# Fitting an antibody to a Bacillota signal transducing protein

The surface our antibody Fv covers, on a signal transducing protein from Bacillota, consists of a helix, the loop after it and neighbouring strands. It mixes hydrophobic side chains with lysines and a glutamate.

Target sequence: MLKNLIKNLLQAKWEIVFSTQNIEKYAKVKGKLLNNKIKIKTEMCSSGGGQGGGYGFATTYHILVRSEDIHKANEAIHSIC

Starting antibody: VH: QVQLQESGPGLVKPSETLSLTCTVSGFSIDGNPWHWVRQAPGKGLEWLGVIESPDMTVYNTPFTSRLTISVDTSKNQFSLKLSSVTAADTAVYYCARVYDYDLDHWGQGTLVTVSS VL: EIVLTQSPDFQSVTPKEKVTITCRASQSLSKYLHWYQQKPDQSPKLLIKHSTTLESGIPSRFSGSGSGTDFTLTINSLEAEDAATYYCQQNVFEPSTFGQGTKLEIK

Predicted complex (target, then binder):
């Protein structure tokens, strides 16, 4: 149905701008993006392996931004401030 | 000193929209995240959502279709609207400030009762 | 969503005793776990931020420990005014979540 196709084309594209397994870096980068008023999404992906801590010892944290914000996001992440 | 105060009607009829305002003093609302939390009588704390900027809100999953959080920087206020309320939405509603991920300042809370 | 499970749900305690409340997270939070006290008919009050840091103005009988998934709030020598409900909370991942609460009463 044409209306459904148009709706899908208008859906926001989200792209990963930062990934880490370090919660401290995740929190800091997230803070920089929010301070620059950049809309974000977050995802957690666990790549399970073995015993010795169970799930989550290899958890990767992703921060996503809209495609149009990628350049602004990269500037914010790499800024000293 | 930062202070937050909720205001709005204490009684709302079922199917109508619950509308609350949080007035912030001692701190500029612009550029900071602001939270709404509620507590049904005798129950625990339930996070409703956050406004990071005028164009950026995150809502708790059960509320994504009914909840709107907004900010008015000229009045140093942020607001909550919850549509299509039922008795299950009767609660004390709190606004709160976040600092470095913790909720360090809370309003005193306002009871909203949903009743015919 | 990150689930926070507190234990116990309820505890009746004698003044001057040591009280321990635990909070277990379904995923690692590092140190990003906070504790709140809520007395009857009052708003929550931040006690401990980032697992171990005592908020200004909070009595030193309160302390926090833990990192990762297992966290503990300790009250060393309970006072009558400590009768309240205690909540753990995480806000580093969205949606922010609270534990179900632990109610402390005085015998």
């Amino acid at each position: 149905m044409l209306k459904n196709l148009i709706k899908n084309l208008l859906q926001a594209k989200w792209e990963i701008v930062f990934s880490t397994q370090n919660i401290e870096k995740y929190a800091k980068v997230k803070g920089k993006l929010l301070n620059n008023k950049i809309k974000i999404k977050t995802e957690m992906c666990s790549s399970g392996g073995g015993q010795g801590g169970g799930y989550g010892f290899a958890t990767t944290y992703h921060i996503l931004v809209r495609s149009e914000d990628i350049h602004k996001a990269n500037e914010a992440i790499h800024s000293i401030c | 000193q930062v202070q937050l105060q909720e205001s709005g009607p204490g009684l709302v009829k079922p199917s109508e929209t619950l509308s609350l305002t949080c007035t912030v003093s001692g701190f500029s609302i612009d550029g900071n995240p602001w939270h709404w939390v509620r507590q049904a009588p005798g129950k625990g704390l339930e996070w409703l959502g956050v406004i990071e900027s005028p164009d950026m809100t995150v809502y708790n999953t059960p509320f994504t279709s009914r909840l709107t959080i907004s900010v008015d920087t000229s009045k140093n206020q942020f607001s909550l609207k919850l549509s299509s309320v039922t008795a299950a939405d009767t609660a004390v509603y709190y606004c709160a400030r976040v600092y470095d991920y913790d909720l360090d300042h809370w309003g005193q809370g306002t009871l909203v009762t949903v009743s015919s | 969503e990150i689930v926070l499970t507190q234990s116990p749900d309820f505890q009746s305690v004698t003044p001057k005793e040591k009280v321990t409340i635990t909070c277990r997270a379904s995923q690692s939070l590092s140190k990003y776990l906070h504790w709140y006290q809520q007395k009857p008919d009052q708003s929550p009050k931040l006690l401990i931020k980032h697992s171990t840091t005592l908020e200004s103005g909070i009595p030193s009988r309160f302390s926090g420990s833990g990192s990762g998934t297992d966290f503990t709030l300790t009250i060393n020598s309970l006072e009558a005014e400590d009768a309240a409900t205690y909540y753990c909370q995480q806000n580093v991942f969205e949606p922010s979540t609270f534990g179900q609460g632990t109610k402390l009463e005085i015998k």

Numbering is sequential along each chain. All structures and outcomes here are computed predictions, untested by experiment. Each design is made from, and compared with, the best so far, called the baseline.

## 1. Heavy-chain M56N + light-chain E94S

Q: How does this pair of mutations alter the interaction with the target?

A: The predicted interaction is diminished, so the baseline stays. Heavy-chain Met56 lies against target Leu34 and Lys39, while light-chain Glu94 grazes target Lys30. The variant cannot be placed reliably. Short, polar asparagine may cover the leucine poorly, but neither mutation is isolated.

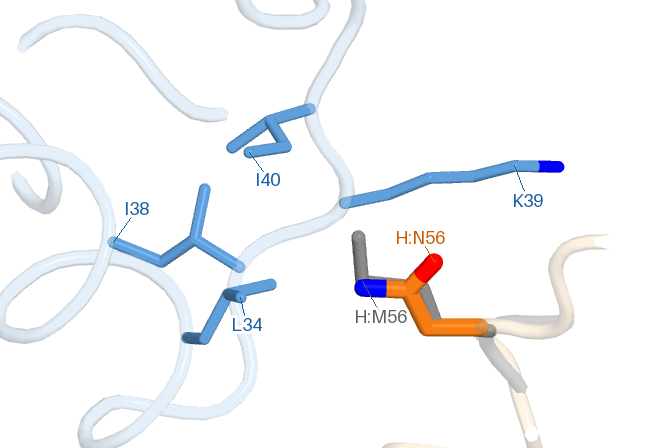
Heavy-chain M56N near target Leu34, Ile38, Lys39 and Ile40, with the old side chain gray, the new one orange and the target blue. Here and below, any dashes link polar atoms that lie close in one sampled model; the text counts only contacts that most of the models share.

## 2. Heavy-chain Y101H + light-chain Y32F

Q: Does this design retain, exceed or fall short of the baseline's binding?

A: It is predicted to fall short and is dropped. Heavy-chain Tyr101 rests on target Ala27 and hydrogen-bonds to its backbone; light-chain Tyr32 covers target Ile23, Glu24 and Ala27. The smaller histidine might miss that bond, but there is no dependable model of the new contacts.

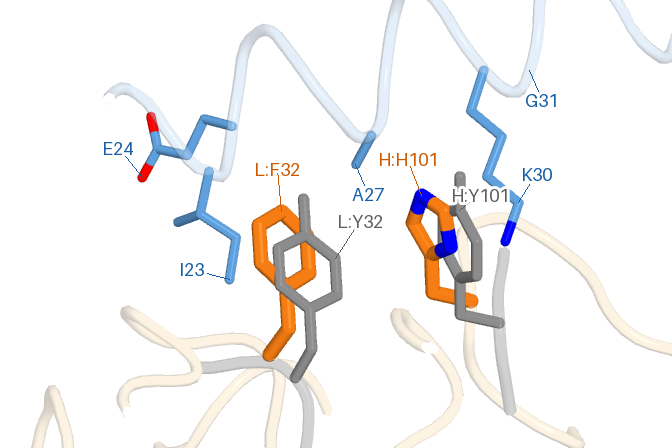
Heavy-chain Y101H + light-chain Y32F near target Ile23, Glu24 and Ala27.

## 3. Heavy-chain E52Y + light-chain S51A

Q: Is this design likely to gain or lose affinity?

A: A gain is predicted, making it the baseline. Heavy-chain residue 52 meets target Leu34 before and after, while light-chain residue 51 has no lasting contact either way. An aromatic ring plausibly suits leucine better than a carboxylate does, though the credit belongs to the pair.

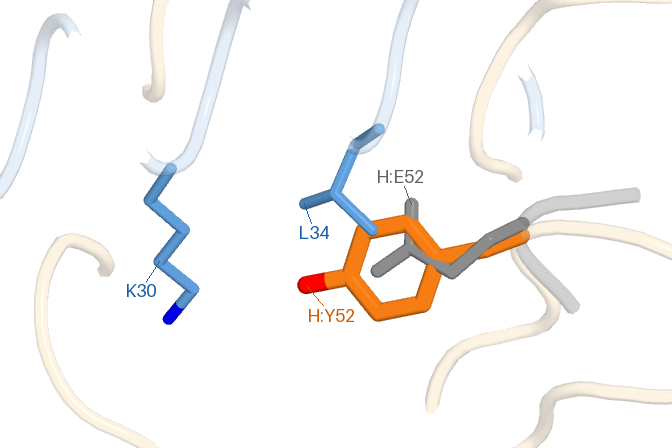
Heavy-chain E52Y beside target Lys30 and Leu34.

## 4. Light-chain S28K

Q: What does this mutation do to the interaction?

A: It leaves the predicted interaction essentially unaltered and is not kept. Serine and lysine both merely brush target Ile23, suggesting a peripheral position.

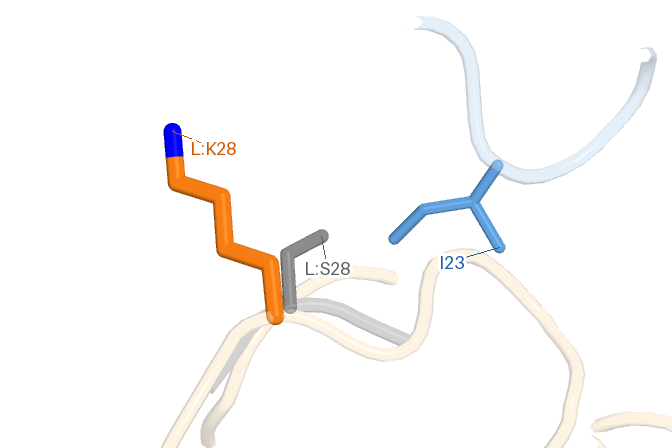
Light-chain S28K beside target Ile23.

## 5. Heavy-chain S53F

Q: How does binding with phenylalanine here compare with the baseline's?

A: Predicted binding far exceeds it, and this becomes the baseline. Serine makes no stable contact, whereas phenylalanine reaches from CDR-H2 to target Leu34, Lys37 and Ile38. Burying this surface, where helix gives way to loop, probably outweighs a lost contact between light-chain Val92 and target Ala27.

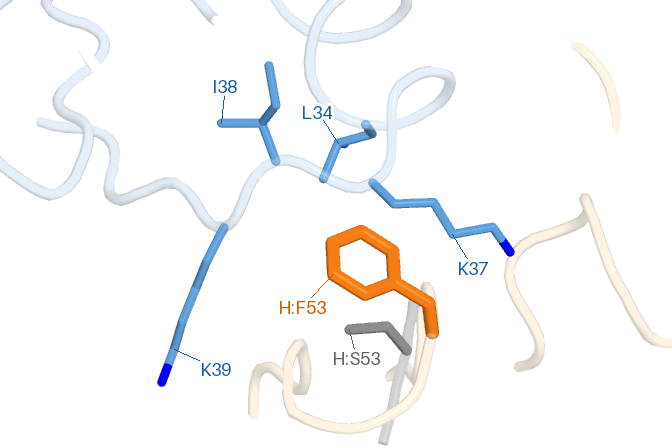
Heavy-chain S53F with target Leu34, Lys37, Ile38 and Lys39.

## 6. Heavy-chain V98S + Y99D

Q: Should we expect affinity to rise or fall?

A: It is predicted to rise, and both mutations join the baseline. Neither position steadily touches the target before or after, so direct contacts do not explain the gain.

Elsewhere, heavy-chain Tyr101 picks up target Lys30, light-chain Val92 regains target Ala27, and heavy-chain Asp30 trades its salt bridge to target Lys37 for a backbone hydrogen bond. CDR-H3 may be settling differently.

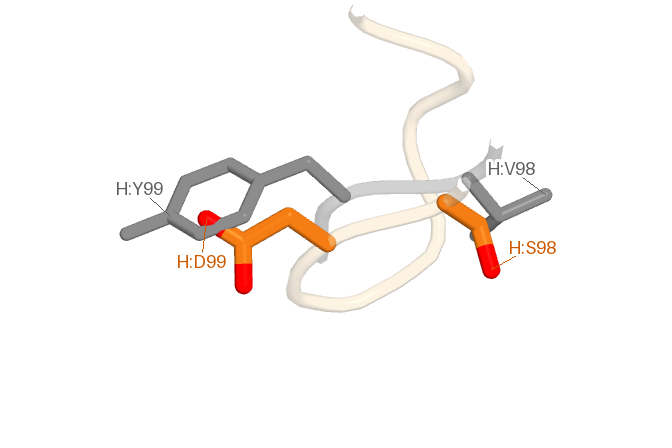
Heavy-chain V98S + Y99D, with no target residue near enough to draw.

## 7. Heavy-chain Y101A

Q: How does alanine here change the interaction?

A: The predicted interaction is greatly diminished, so tyrosine stays. Alanine loses the hydrogen bond to the backbone of target Ala27 and the packing against target Ala27 and Lys30. Heavy-chain Phe53 also leaves target Leu34 and Ile38, suggesting that the tyrosine steadies the wider interface. A new salt bridge from heavy-chain Asp55 to target Lys39 apparently cannot compensate.

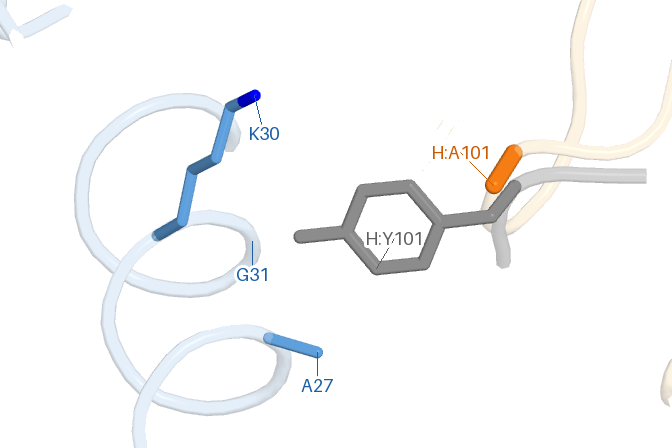
Heavy-chain Y101A with target Ala27, Lys30 and Gly31.

## 8. Light-chain E94W

Q: Does this design match, exceed or trail the baseline?

A: It roughly matches it in predicted binding and is not adopted. Glutamate's salt bridge to target Lys30 gives way to tryptophan spread across target Lys30, Leu34, Ile40 and Thr42. Meanwhile, heavy-chain Phe53 loses target Leu34, and heavy-chain Tyr101 loses target Lys30. The gains and losses seem to cancel.

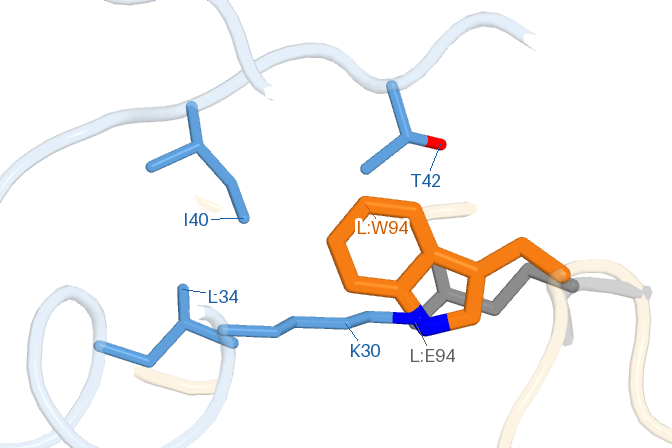
Light-chain E94W with target Lys30, Leu34, Ile40 and Thr42.

## 9. Light-chain S30G + F93H

Q: Is affinity likely to be gained or lost?

A: Likely neither; predicted affinity holds, and the baseline stands. Glycine gives up serine's hydrogen bond to target Glu24. Histidine keeps phenylalanine's contacts with target Tyr26, Met44 and Tyr61 but loses target Ile23, as does light-chain Tyr32. Light-chain Val92 now meets target Ile23 and Tyr26, perhaps making up the difference.

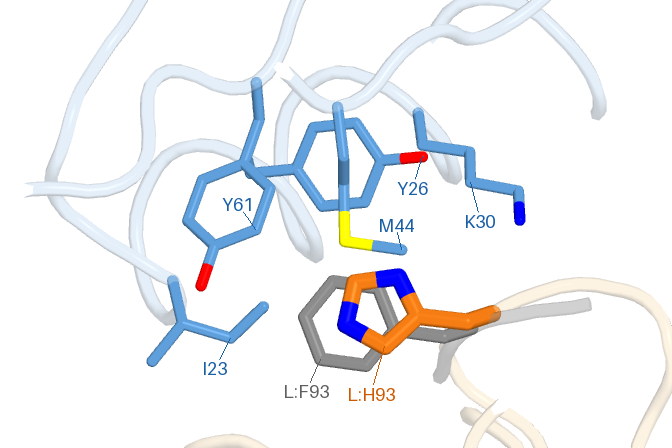
Light-chain F93H among target Ile23, Tyr26, Met44 and Tyr61.

## 10. Heavy-chain Y52I + light-chain S30K

Q: What happens to the interaction with these mutations?

A: It is predicted to weaken sharply, and both are discarded. In the baseline, heavy-chain Tyr52 contacts target Leu34, and light-chain Ser30 sits against target Ile23 while bonding to target Glu24. The variant's placement is too uncertain to interpret. Branched isoleucine may replace the ring badly, or lysine may crowd the helix despite the favorable charge nearby.

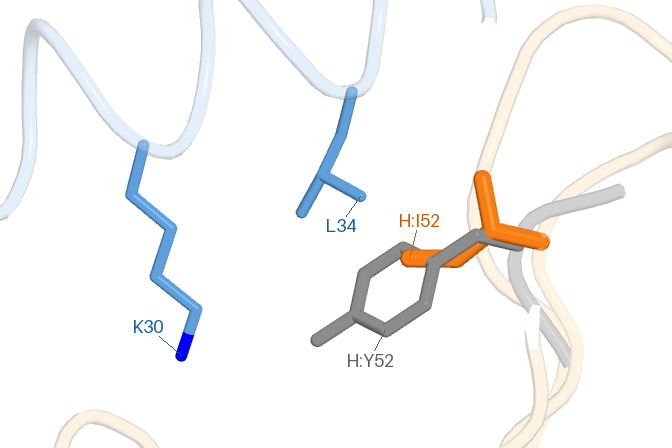
Heavy-chain Y52I, laid onto the baseline's pose, near target Lys30 and Leu34.

## 11. Light-chain V92L + E94W

Q: Where does this design's binding stand against the baseline's?

A: Modelled binding is about equal, so neither mutation is kept. Leucine preserves valine's contact with target Ala27 and its backbone hydrogen bond to target Lys30, and adds target Tyr26. Tryptophan again exchanges a salt bridge for broad packing. New hydrogen bonds form to target Gly31 and Glu24, but heavy-chain Phe53 and Tyr101 and light-chain Phe93 lose some packing, which may offset them.

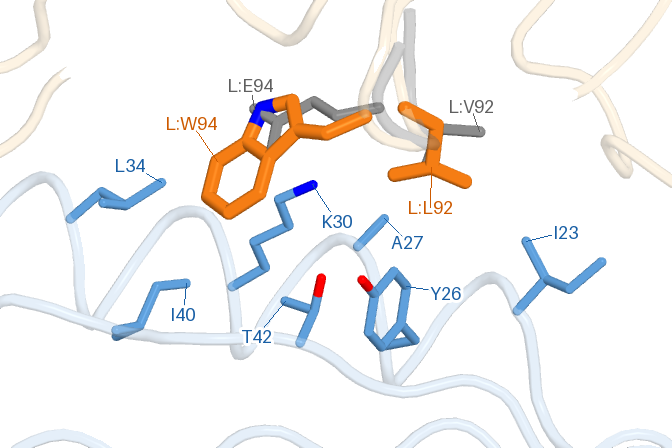
Light-chain V92L + E94W with target Tyr26, Ala27, Lys30, Leu34 and Ile40.

## 12. Heavy-chain D55G + light-chain S30G

Q: Would these glycines raise or lower affinity?

A: Affinity is expected to hold, leaving the baseline in place. Heavy-chain residue 55 loses its backbone hydrogen bond to target Lys39. Light-chain residue 30 loses its bond to target Glu24 and only skims target Ile23. Such bonds may be worth little when water can replace them.

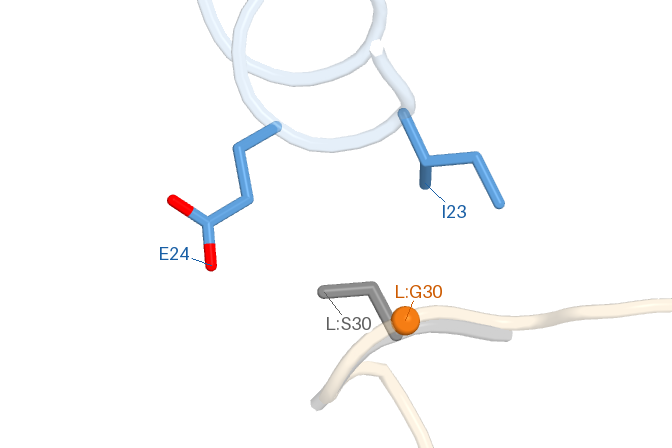
Light-chain S30G beside target Ile23 and Glu24.

## 13. Heavy-chain M56F

Q: How does a ring here affect the interaction?

A: The computed interaction is about the same, and methionine remains. Both side chains lie against target Leu34, Lys39 and Ile40. Together with design 1, this suggests that hydrophobic character matters more here than exact shape.

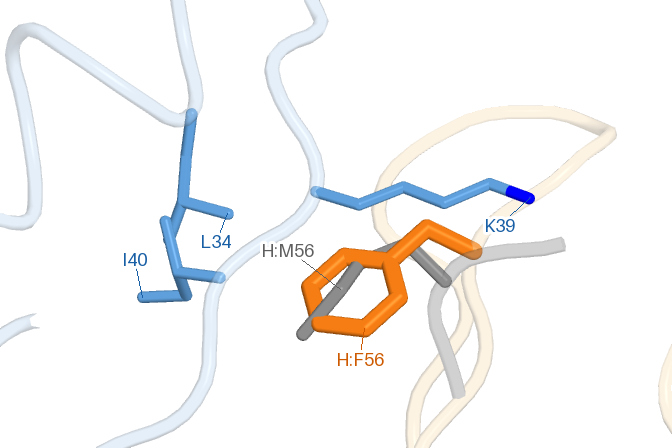
Heavy-chain M56F with target Leu34, Lys39 and Ile40.

## 14. Heavy-chain D30I + light-chain Y32F

Q: Does this pair retain, exceed or fall short of the baseline's binding?

A: It is predicted to retain it, and the baseline is unchanged. Heavy-chain residue 30 loses its backbone hydrogen bond to target Lys37, keeping only a glancing contact. Light-chain Phe32 covers target Ile23, Glu24 and Ala27 as tyrosine does. The lost bond appears dispensable in this combination.

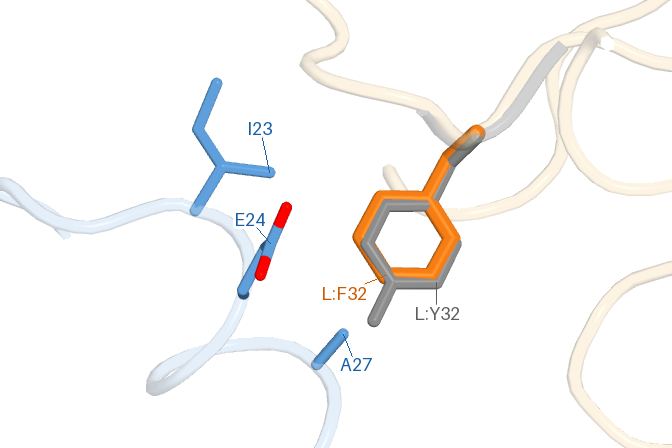
Light-chain Y32F beside target Ile23, Glu24 and Ala27.

## 15. Light-chain Y32F

Q: Alone, is this mutation likely to gain or lose affinity?

A: Neither is predicted, so tyrosine stays. The ring keeps the same partners, although light-chain Val92 slips off target Ala27. The hydroxyl seems unnecessary, which points toward heavy-chain Y101H as the liability in design 2, albeit on a different baseline.

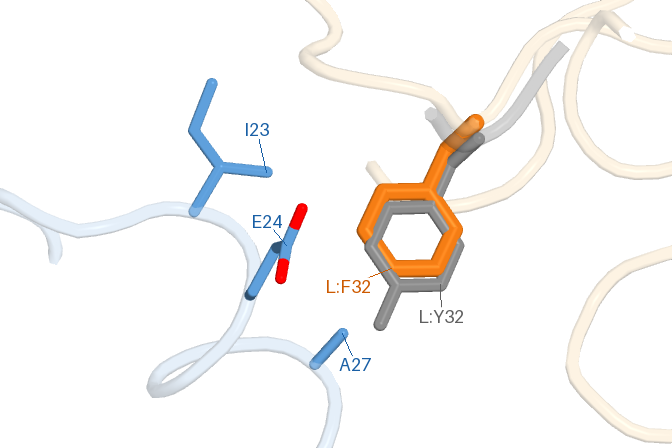
Light-chain Y32F with target Ile23, Glu24 and Ala27.

## 16. Light-chain Y32E + V92L

Q: How do these mutations alter the interaction?

A: They leave the predicted interaction much as it is and are not carried forward. Glutamate abandons tyrosine's contacts with the helix, and heavy-chain Phe53 loses target Leu34. However, leucine adds target Tyr26, and heavy-chain Tyr101 gains a hydrogen bond to the backbone of target Gly31, possibly balancing the losses.

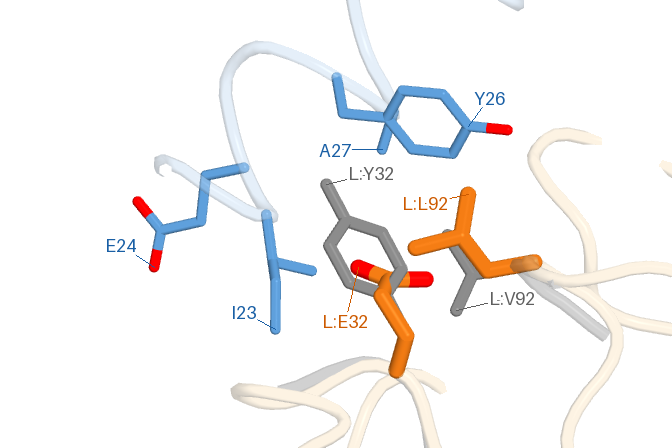
Light-chain Y32E + V92L with target Ile23, Glu24, Tyr26 and Ala27.

## What this target wants from a binder

The best overall is design 6, predicted to bind far better than the start. It carries heavy-chain E52Y + S53F + V98S + Y99D and light-chain S51A.

Final antibody: VH: QVQLQESGPGLVKPSETLSLTCTVSGFSIDGNPWHWVRQAPGKGLEWLGVIYFPDMTVYNTPFTSRLTISVDTSKNQFSLKLSSVTAADTAVYYCARSDDYDLDHWGQGTLVTVSS VL: EIVLTQSPDFQSVTPKEKVTITCRASQSLSKYLHWYQQKPDQSPKLLIKHATTLESGIPSRFSGSGSGTDFTLTINSLEAEDAATYYCQQNVFEPSTFGQGTKLEIK

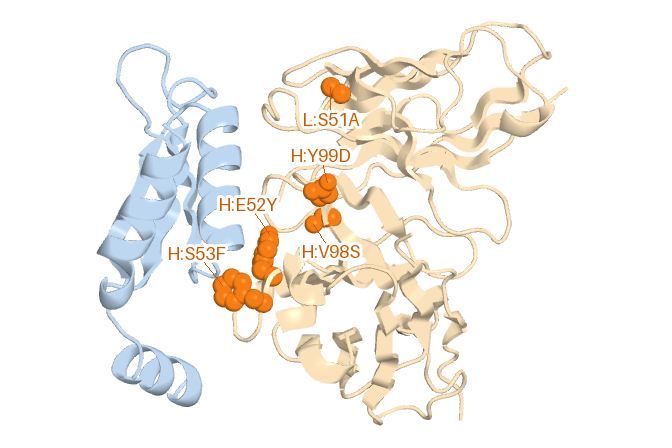
The final complex, with the target pale blue, the binder pale orange and side chains that differ from the start as orange spheres.

The predictions most clearly favor phenylalanine at heavy-chain 53, covering target Leu34, Lys37 and Ile38, and tyrosine at heavy-chain 101, whose ring and hydroxyl suit the helix around target Ala27. On evidence from paired mutations, they also favor tyrosine at heavy-chain 52 and serine with aspartate at heavy-chain 98 and 99. Methionine and phenylalanine serve about equally at heavy-chain 56.

The light chain looks more tolerant. A ring at light-chain 93 covers target Tyr26, Met44 and Tyr61, and light-chain 94 can meet target Lys30 through either charge or packing.

The predictions argue against shrinking heavy-chain Phe53 or Tyr101, and against heavy-chain M56N + light-chain E94S or heavy-chain Y52I + light-chain S30K. They give no reward for added bulk that costs existing contacts, favoring instead hydrophobic cover around target Leu34 and a tyrosine bonded to the helix backbone.